Biochemist: The target is a DUF222 domain-containing protein from Burkholderiaceae, possibly just one domain of it.

Its sequence: MGNLDDMRHVRAAAALAANAEDASIWRWFALLLEERRIRWCCNGERWLVSVDNRHVATDSSFDKAIRMARGRCA

The starting design, an 82-residue minibinder: SSPKFKFYSEEDAKLALNRIKESKEALKDQSNKDQKNQLKRFFIKMFKAIEEELEDEEGEIFKKVLKEVKEFIKELKEELKQ

Modelled complex:
Amino acid sequence: MGNLDDMRHVRAAAALAANAEDASIWRWFALLLEERRIRWCCNGERWLVSVDNRHVATDSSFDKAIRMARGRCA
Amino acid sequence: SSPKFKFYSEEDAKLALNRIKESKEALKDQSNKDQKNQLKRFFIKMFKAIEEELEDEEGEIFKKVLKEVKEFIKELKEELKQ
Repeated sequence: MGNLDDMRHVRAAAALAANAEDASIWRWFALLLEERRIRWCCNGERWLVSVDNRHVATDSSFDKAIRMARGRCA
Repeated sequence: SSPKFKFYSEEDAKLALNRIKESKEALKDQSNKDQKNQLKRFFIKMFKAIEEELEDEEGEIFKKVLKEVKEFIKELKEELKQ
């Protein structure tokens, strides 16, 4: 009965759960990239994200900006 | 039935390679280390999700793309370590 095997399974399950959340964002993001519908730039301080030529999110964190953009386009 | 599973067609695999190229360009455009690291961390998460979906696919193009994705993730992780 391997404690290390249990910890590997726990880490794999946690990675799958985190990847599932990120996969949801990734599939949305990848679809829009493939269709050339999402753009972003940084003005030195903040990330500006646009979807379908409309500004939908601004945040100092890229991850937050993308998550905000998805929430406003869903 | 219609081809509703085109997320990982050969065309999608080729686009994933283009996404690596675009990610590298976005990183080159950032001079701020913190902003670069934010992009690197996001790209690692994104490409790890692609890696997981590609591992189940059969075919030479998918294997080639998987290799490129794994290498890009490795490069980004190394860059984050400095």

What is the site like?

Structural biologist: The target's helices present Trp26, Phe29, Leu33, Phe62 and Ile66, and its strands add Trp40, Cys42 and Trp47. Among these hydrophobic groups lie charged Arg27, Glu34, Asp63 and Arg67. All the structures and outcomes here are computed predictions, untested by experiment.

Biochemist: What comes of leucine in place of Glu22 in the binder's first helix, with valine in place of Leu39 and isoleucine in place of Ala49 in its second?

Structural biologist: The combination is predicted to be advantageous and becomes the working design. Glu22 only grazes target Leu33, whereas leucine rests against both Leu33 and Glu34. Val39 keeps the contacts with target Trp47 and Phe62, and Ile49 adds target Asp22 to Ala23 and Trp26. Fuller packing may explain the gain, but no substitution can be credited alone.

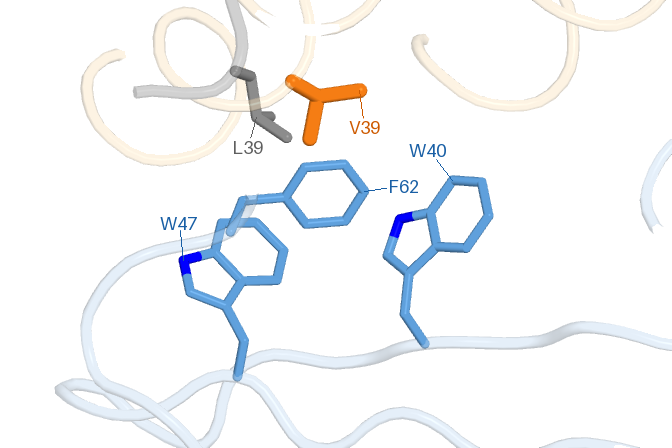
Valine in place of Leu39 near target Trp40, Trp47 and Phe62, with the old side chain gray, the new orange and target residues blue. These views use one predicted model apiece and draw its polar contacts as dashes; only those that persist from model to model count as bonds in the text.

Biochemist: And glutamine in place of Lys4, tyrosine in place of Phe5 and tryptophan in place of Lys45?

Structural biologist: They are predicted to be tolerated, without gain, so the working design stays. Neither new loop residue touches the target steadily, though Phe5 meets target Arg27. In the second helix, Trp45 lies against target Asp22 and Arg67. It removes a positive charge near Arg67 but forfeits a salt bridge to target Asp63, effects that may cancel.

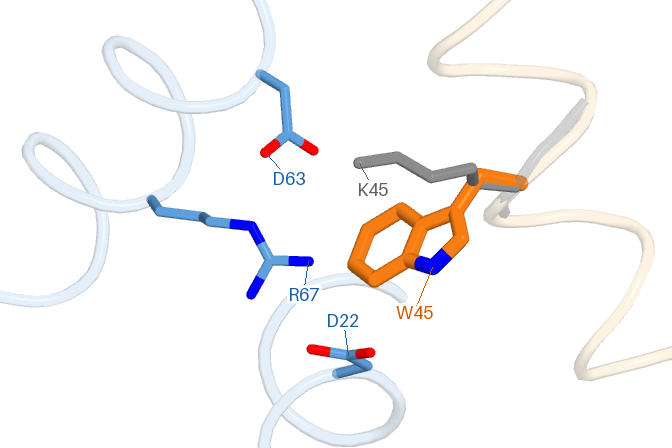
Tryptophan in place of Lys45, with target Asp22, Asp63 and Arg67.

Biochemist: What about tryptophan in place of Phe42?

Structural biologist: The prediction is neutral, and the variant is set aside. Either ring at this second-helix position contacts target Phe29, Phe62, Asp63 and Ile66. Tryptophan adds a hydrogen bond to Asp63, perhaps offset by losses elsewhere, including binder Arg19's salt bridge to target Glu34.

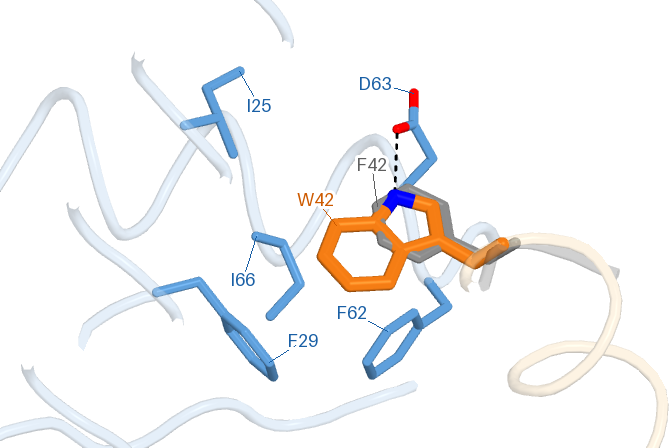
Tryptophan in place of Phe42, with target Phe29, Phe62, Asp63 and Ile66.

Biochemist: Leucine in place of Gln38?

Structural biologist: That is predicted to be severely damaging. Gln38, in the second helix, hydrogen-bonds to target Trp47 and the backbone of Phe62. Leucine's side chain can do neither, which may be why this variant cannot be placed reliably on the target.

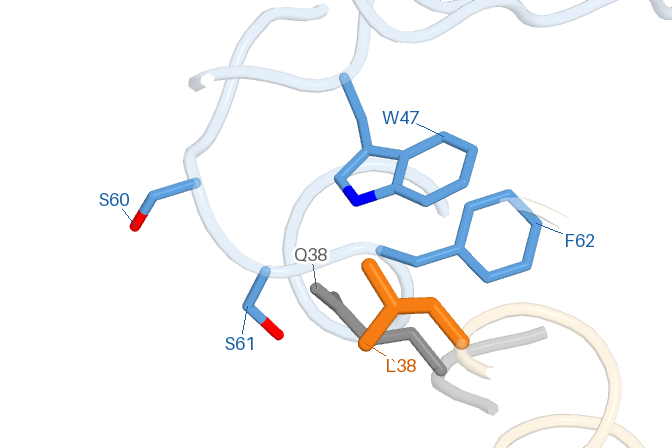
Leucine in place of Gln38, with target Trp47, Ser60, Ser61 and Phe62.

Biochemist: How about isoleucine in place of Gln35 and alanine in place of Phe43?

Structural biologist: Heavy damage is predicted, with no dependable binding arrangement. In the working design's second helix, Gln35 lies against target Cys42 and Trp47, and Phe43 against target Phe29 and Trp40. Either losing the aromatic ring or introducing a branched, nonpolar residue could be responsible.

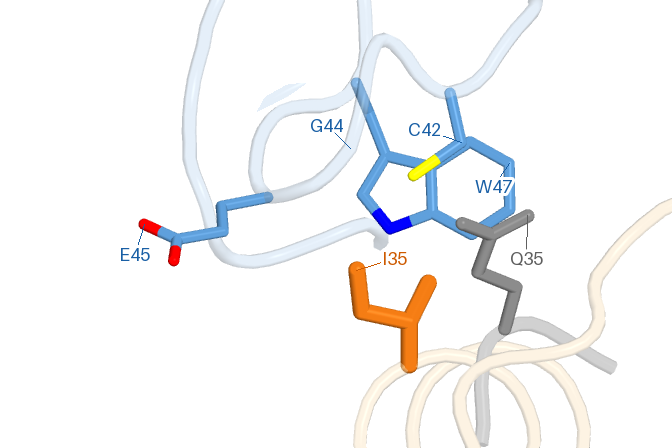
Isoleucine in place of Gln35, with target Cys42, Gly44 and Trp47.

Biochemist: What happens with glutamate in place of Gln38 and tryptophan in place of Phe42?

Structural biologist: This pair is predicted to be advantageous, and both are carried forward. Glu38 keeps the hydrogen bonds to target Trp47 and the Phe62 backbone, and now also packs against Phe62. Trp42 bonds to target Asp63 and reaches target Trp26. Since the tryptophan alone is neutral, glutamate seems to matter, by itself or in partnership. Its carboxylate may be a better acceptor for the indole and backbone NH groups.

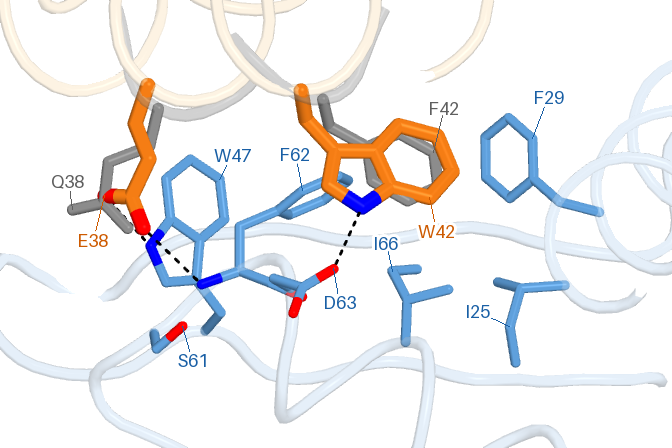
Glutamate in place of Gln38 and tryptophan in place of Phe42, with target Phe29, Trp47, Phe62 and Asp63.

Biochemist: And tyrosine in place of Leu22, phenylalanine in place of Gln35 and glutamine in place of Glu53?

Structural biologist: Together they are predicted to be damaging. Tyr22 keeps leucine's partners, Phe35 adds target Gly44, and second-helix Gln53 gives up a faint touch on target Arg27. Meanwhile, binder Arg19 loses its salt bridge to target Glu34 and sits near Arg27, a repulsion that may outweigh the added packing.

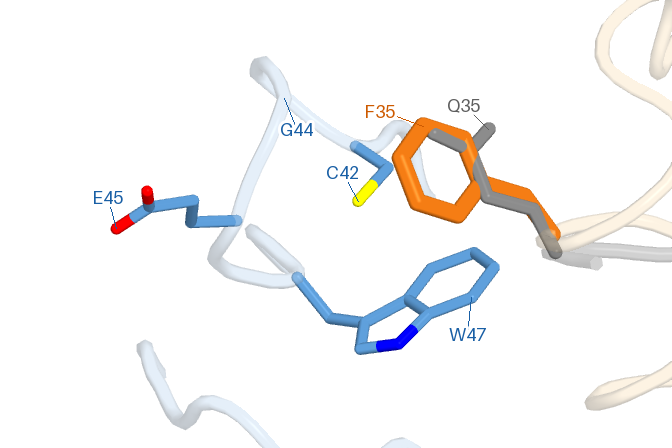
Phenylalanine in place of Gln35, with target Cys42, Gly44 and Trp47.

Biochemist: What about tryptophan in place of Ala26 and glycine in place of Ile49?

Structural biologist: The variant is predicted to be very damaging, and its position on the target is uncertain. Ala26, in the first helix, sits against target Trp40, where a bulky ring may not fit. Glycine removes the side chain that meets target Asp22 and Ala23, and it tends to loosen helices.

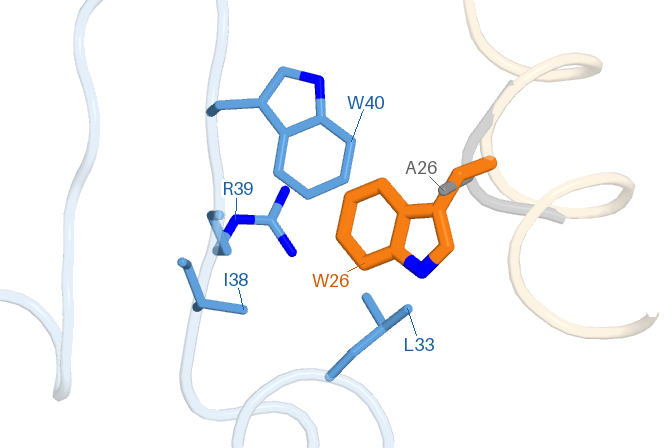
Tryptophan in place of Ala26, with target Leu33, Ile38, Arg39 and Trp40.

Biochemist: And aspartate in place of Ala26, alone?

Structural biologist: Severe damage is predicted here too, with no trustworthy complex. A methyl group suits the nonpolar surface of target Trp40, whereas a carboxylate would probably have to shed water there with little compensation.

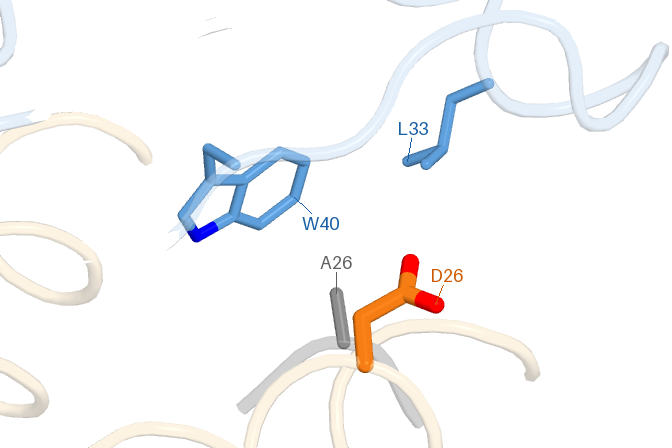
Aspartate in place of Ala26, with target Leu33 and Trp40.

Biochemist: How do leucine in place of Gln35 and histidine in place of Glu53 fare?

Structural biologist: They are predicted to be strongly damaging. Leu35 still meets target Cys42 and Trp47, while His53 leans on target Asn19 instead of brushing Ala23 and Arg27. Binder Ile49 loses target Ala23, binder Ile50 loses target Trp26, and binder Arg19 loses its salt bridge. Other contacts form, though, so the size of the drop is not well explained.

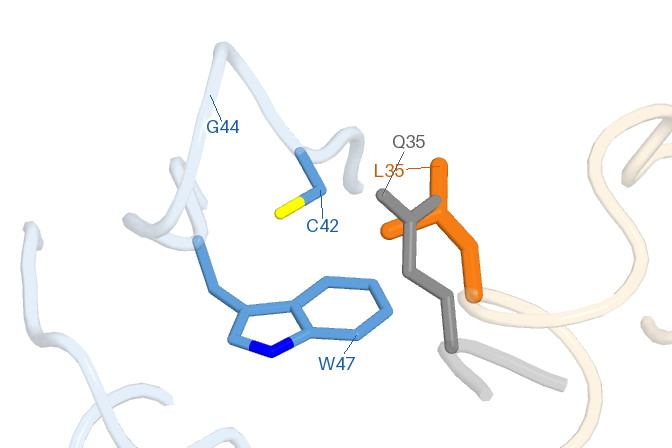
Leucine in place of Gln35, with target Cys42, Gly44 and Trp47.

Biochemist: Phenylalanine in place of Leu22, with valine in place of Ala26?

Structural biologist: That is predicted to be highly damaging, leaving no credible placement. The original residues lie one helical turn apart, against target Leu33, Glu34 and Trp40. Enlarging both may crowd that surface, though their effects cannot be separated.

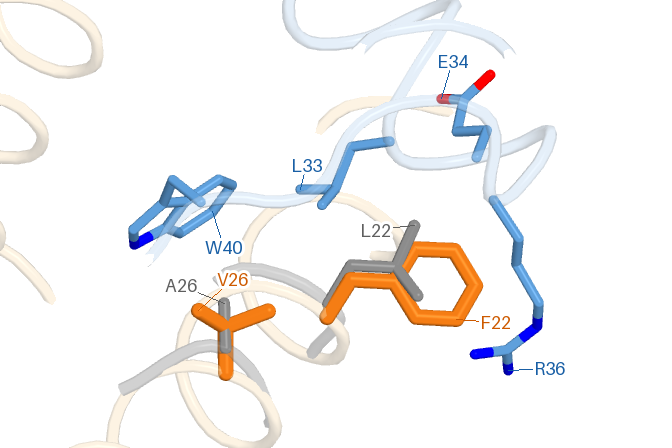
Phenylalanine in place of Leu22 and valine in place of Ala26, overlaid on the working design's pose, with target Leu33, Glu34 and Trp40.

Biochemist: What about tyrosine in place of Phe7 and phenylalanine in place of Trp42?

Structural biologist: The predicted damage is large. In the binder's loop, Phe7 only skims target Arg27, while Tyr7 engages target Asn19, Ala20, Ala23 and Arg27. Phe42 loses target Trp26, Phe29 and the hydrogen bond to Asp63. Those losses may matter, but the two rings fare alike alongside binder Gln38, so context or the tyrosine could be responsible.

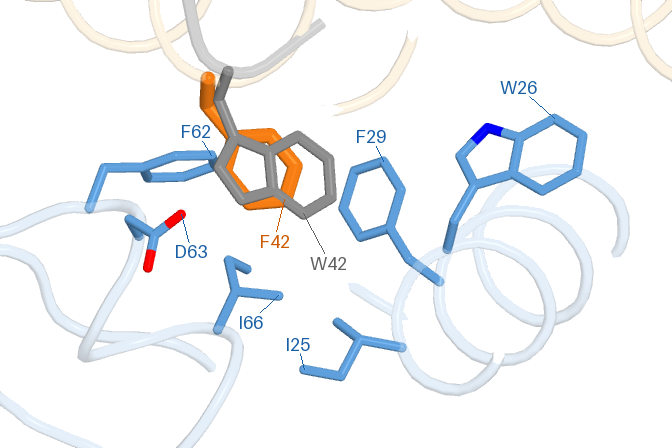
Phenylalanine in place of Trp42, with target Trp26, Phe29, Phe62 and Asp63.

Biochemist: And glutamate in place of Arg19?

Structural biologist: This substitution is predicted to be advantageous and joins the working design. Both residues reach from the first helix to target Trp26 and Ala30. Glutamate trades the salt bridge with target Glu34 for a hydrogen bond to Trp26, suggesting that an acceptor for this indole is worth more than the ion pair.

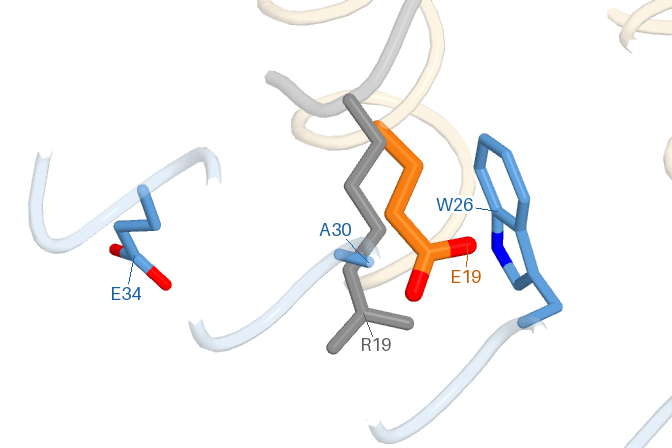
Glutamate in place of Arg19, with target Trp26, Ala30 and Glu34.

Biochemist: What of alanine in place of both Pro3 and Glu52?

Structural biologist: An advantage is predicted, and both are kept. Pro3, in a loop, touches target Leu16, and second-helix Glu52 grazes target Asn19. Neither alanine makes a lasting contact, so the interface doesn't explain the gain.

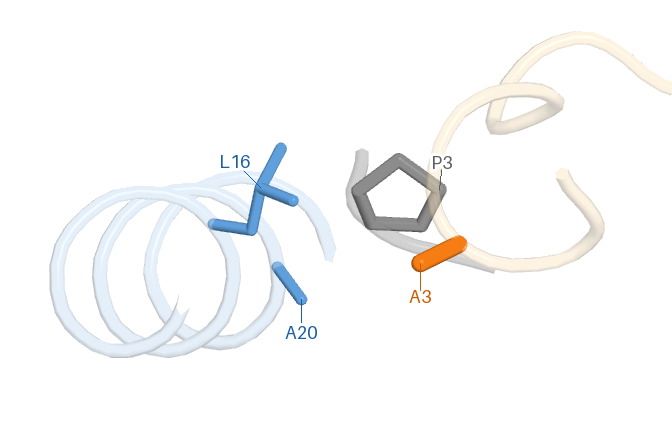
Alanine in place of Pro3, with target Leu16 and Ala20.

Biochemist: How about threonine in place of Ser23, threonine in place of Trp42 and isoleucine in place of Met46?

Structural biologist: These are predicted to be severely damaging, and the binder shifts. Thr23 loses serine's light contacts. Thr42 keeps only target Phe62 and Asp63, without the hydrogen bond, and Ile46 exchanges target Asp22 for Phe29. Binder Glu19 also parts from target Trp26. Removing the large ring is a plausible cause, but it isn't isolated.

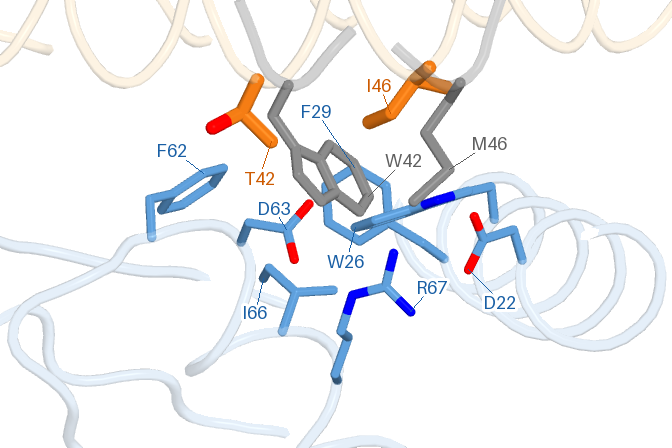
Threonine in place of Trp42 and isoleucine in place of Met46, with target Trp26, Phe29, Phe62 and Asp63.

Biochemist: And arginine in place of Asn18, with isoleucine in place of Leu80?

Structural biologist: The pair is predicted to be tolerated but no better, and is not adopted. In the first helix, Arg18 turns a glancing contact with target Glu34 into a salt bridge, perhaps too exposed to water to add much. Position 80, in the third helix, has no steady target contact either way.

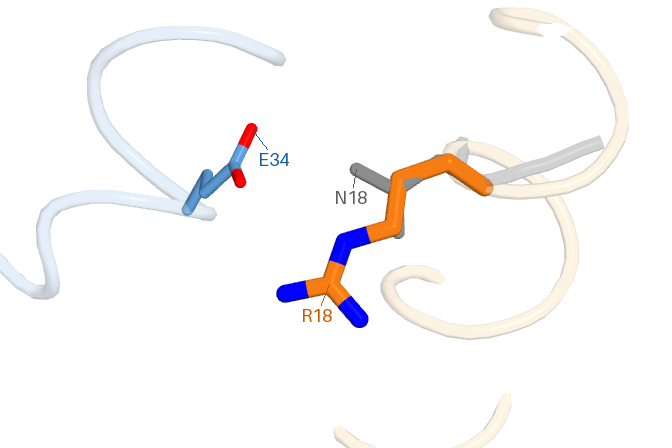
Arginine in place of Asn18, with target Glu34.

Biochemist: Which design comes out best overall?

Structural biologist: The one carrying Ala3, Glu19, Leu22, Glu38, Val39, Trp42, Ile49 and Ala52. It is predicted to be far better than the start, with a confidently modelled interface.

Its sequence: SSAKFKFYSEEDAKLALNEIKLSKEALKDQSNKDQKNEVKRWFIKMFKIIEAELEDEEGEIFKKVLKEVKEFIKELKEELKQ

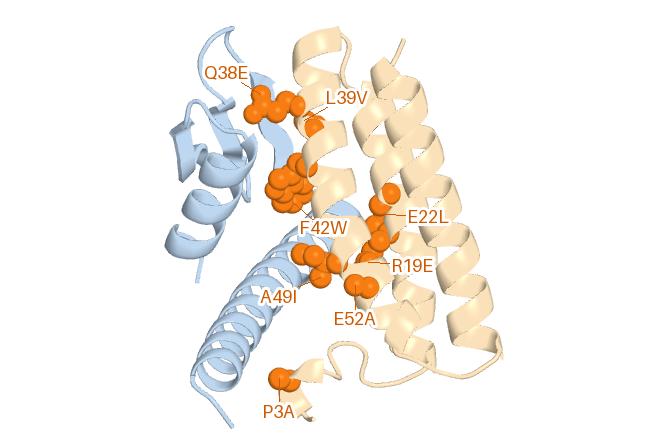
The final complex, with the target pale blue, the binder pale orange and side chains that differ from the start as orange spheres.

Biochemist: So what does this target want from a binder?

Structural biologist: The predictions favor a hydrophobic second-helix face, with binder Val39, Trp42, Phe43, Met46, Phe47 and Ile50 covering target Trp26, Phe29, Trp47 and Phe62. They also favor well-placed hydrogen-bond acceptors: binder Glu19 for target Trp26, and binder Glu38 for target Trp47 and the Phe62 backbone. On the first helix, Leu22 and a small Ala26 suit the surface around target Leu33 and Trp40.

They argue against leucine at binder position 38 and aspartate at 26. Less certainly, because these substitutions come in combinations, they disfavor enlarging 22 or 26, shrinking 42, 43 or 49, and making Gln35 hydrophobic. An extra contact or salt bridge is not by itself enough to predict tighter binding.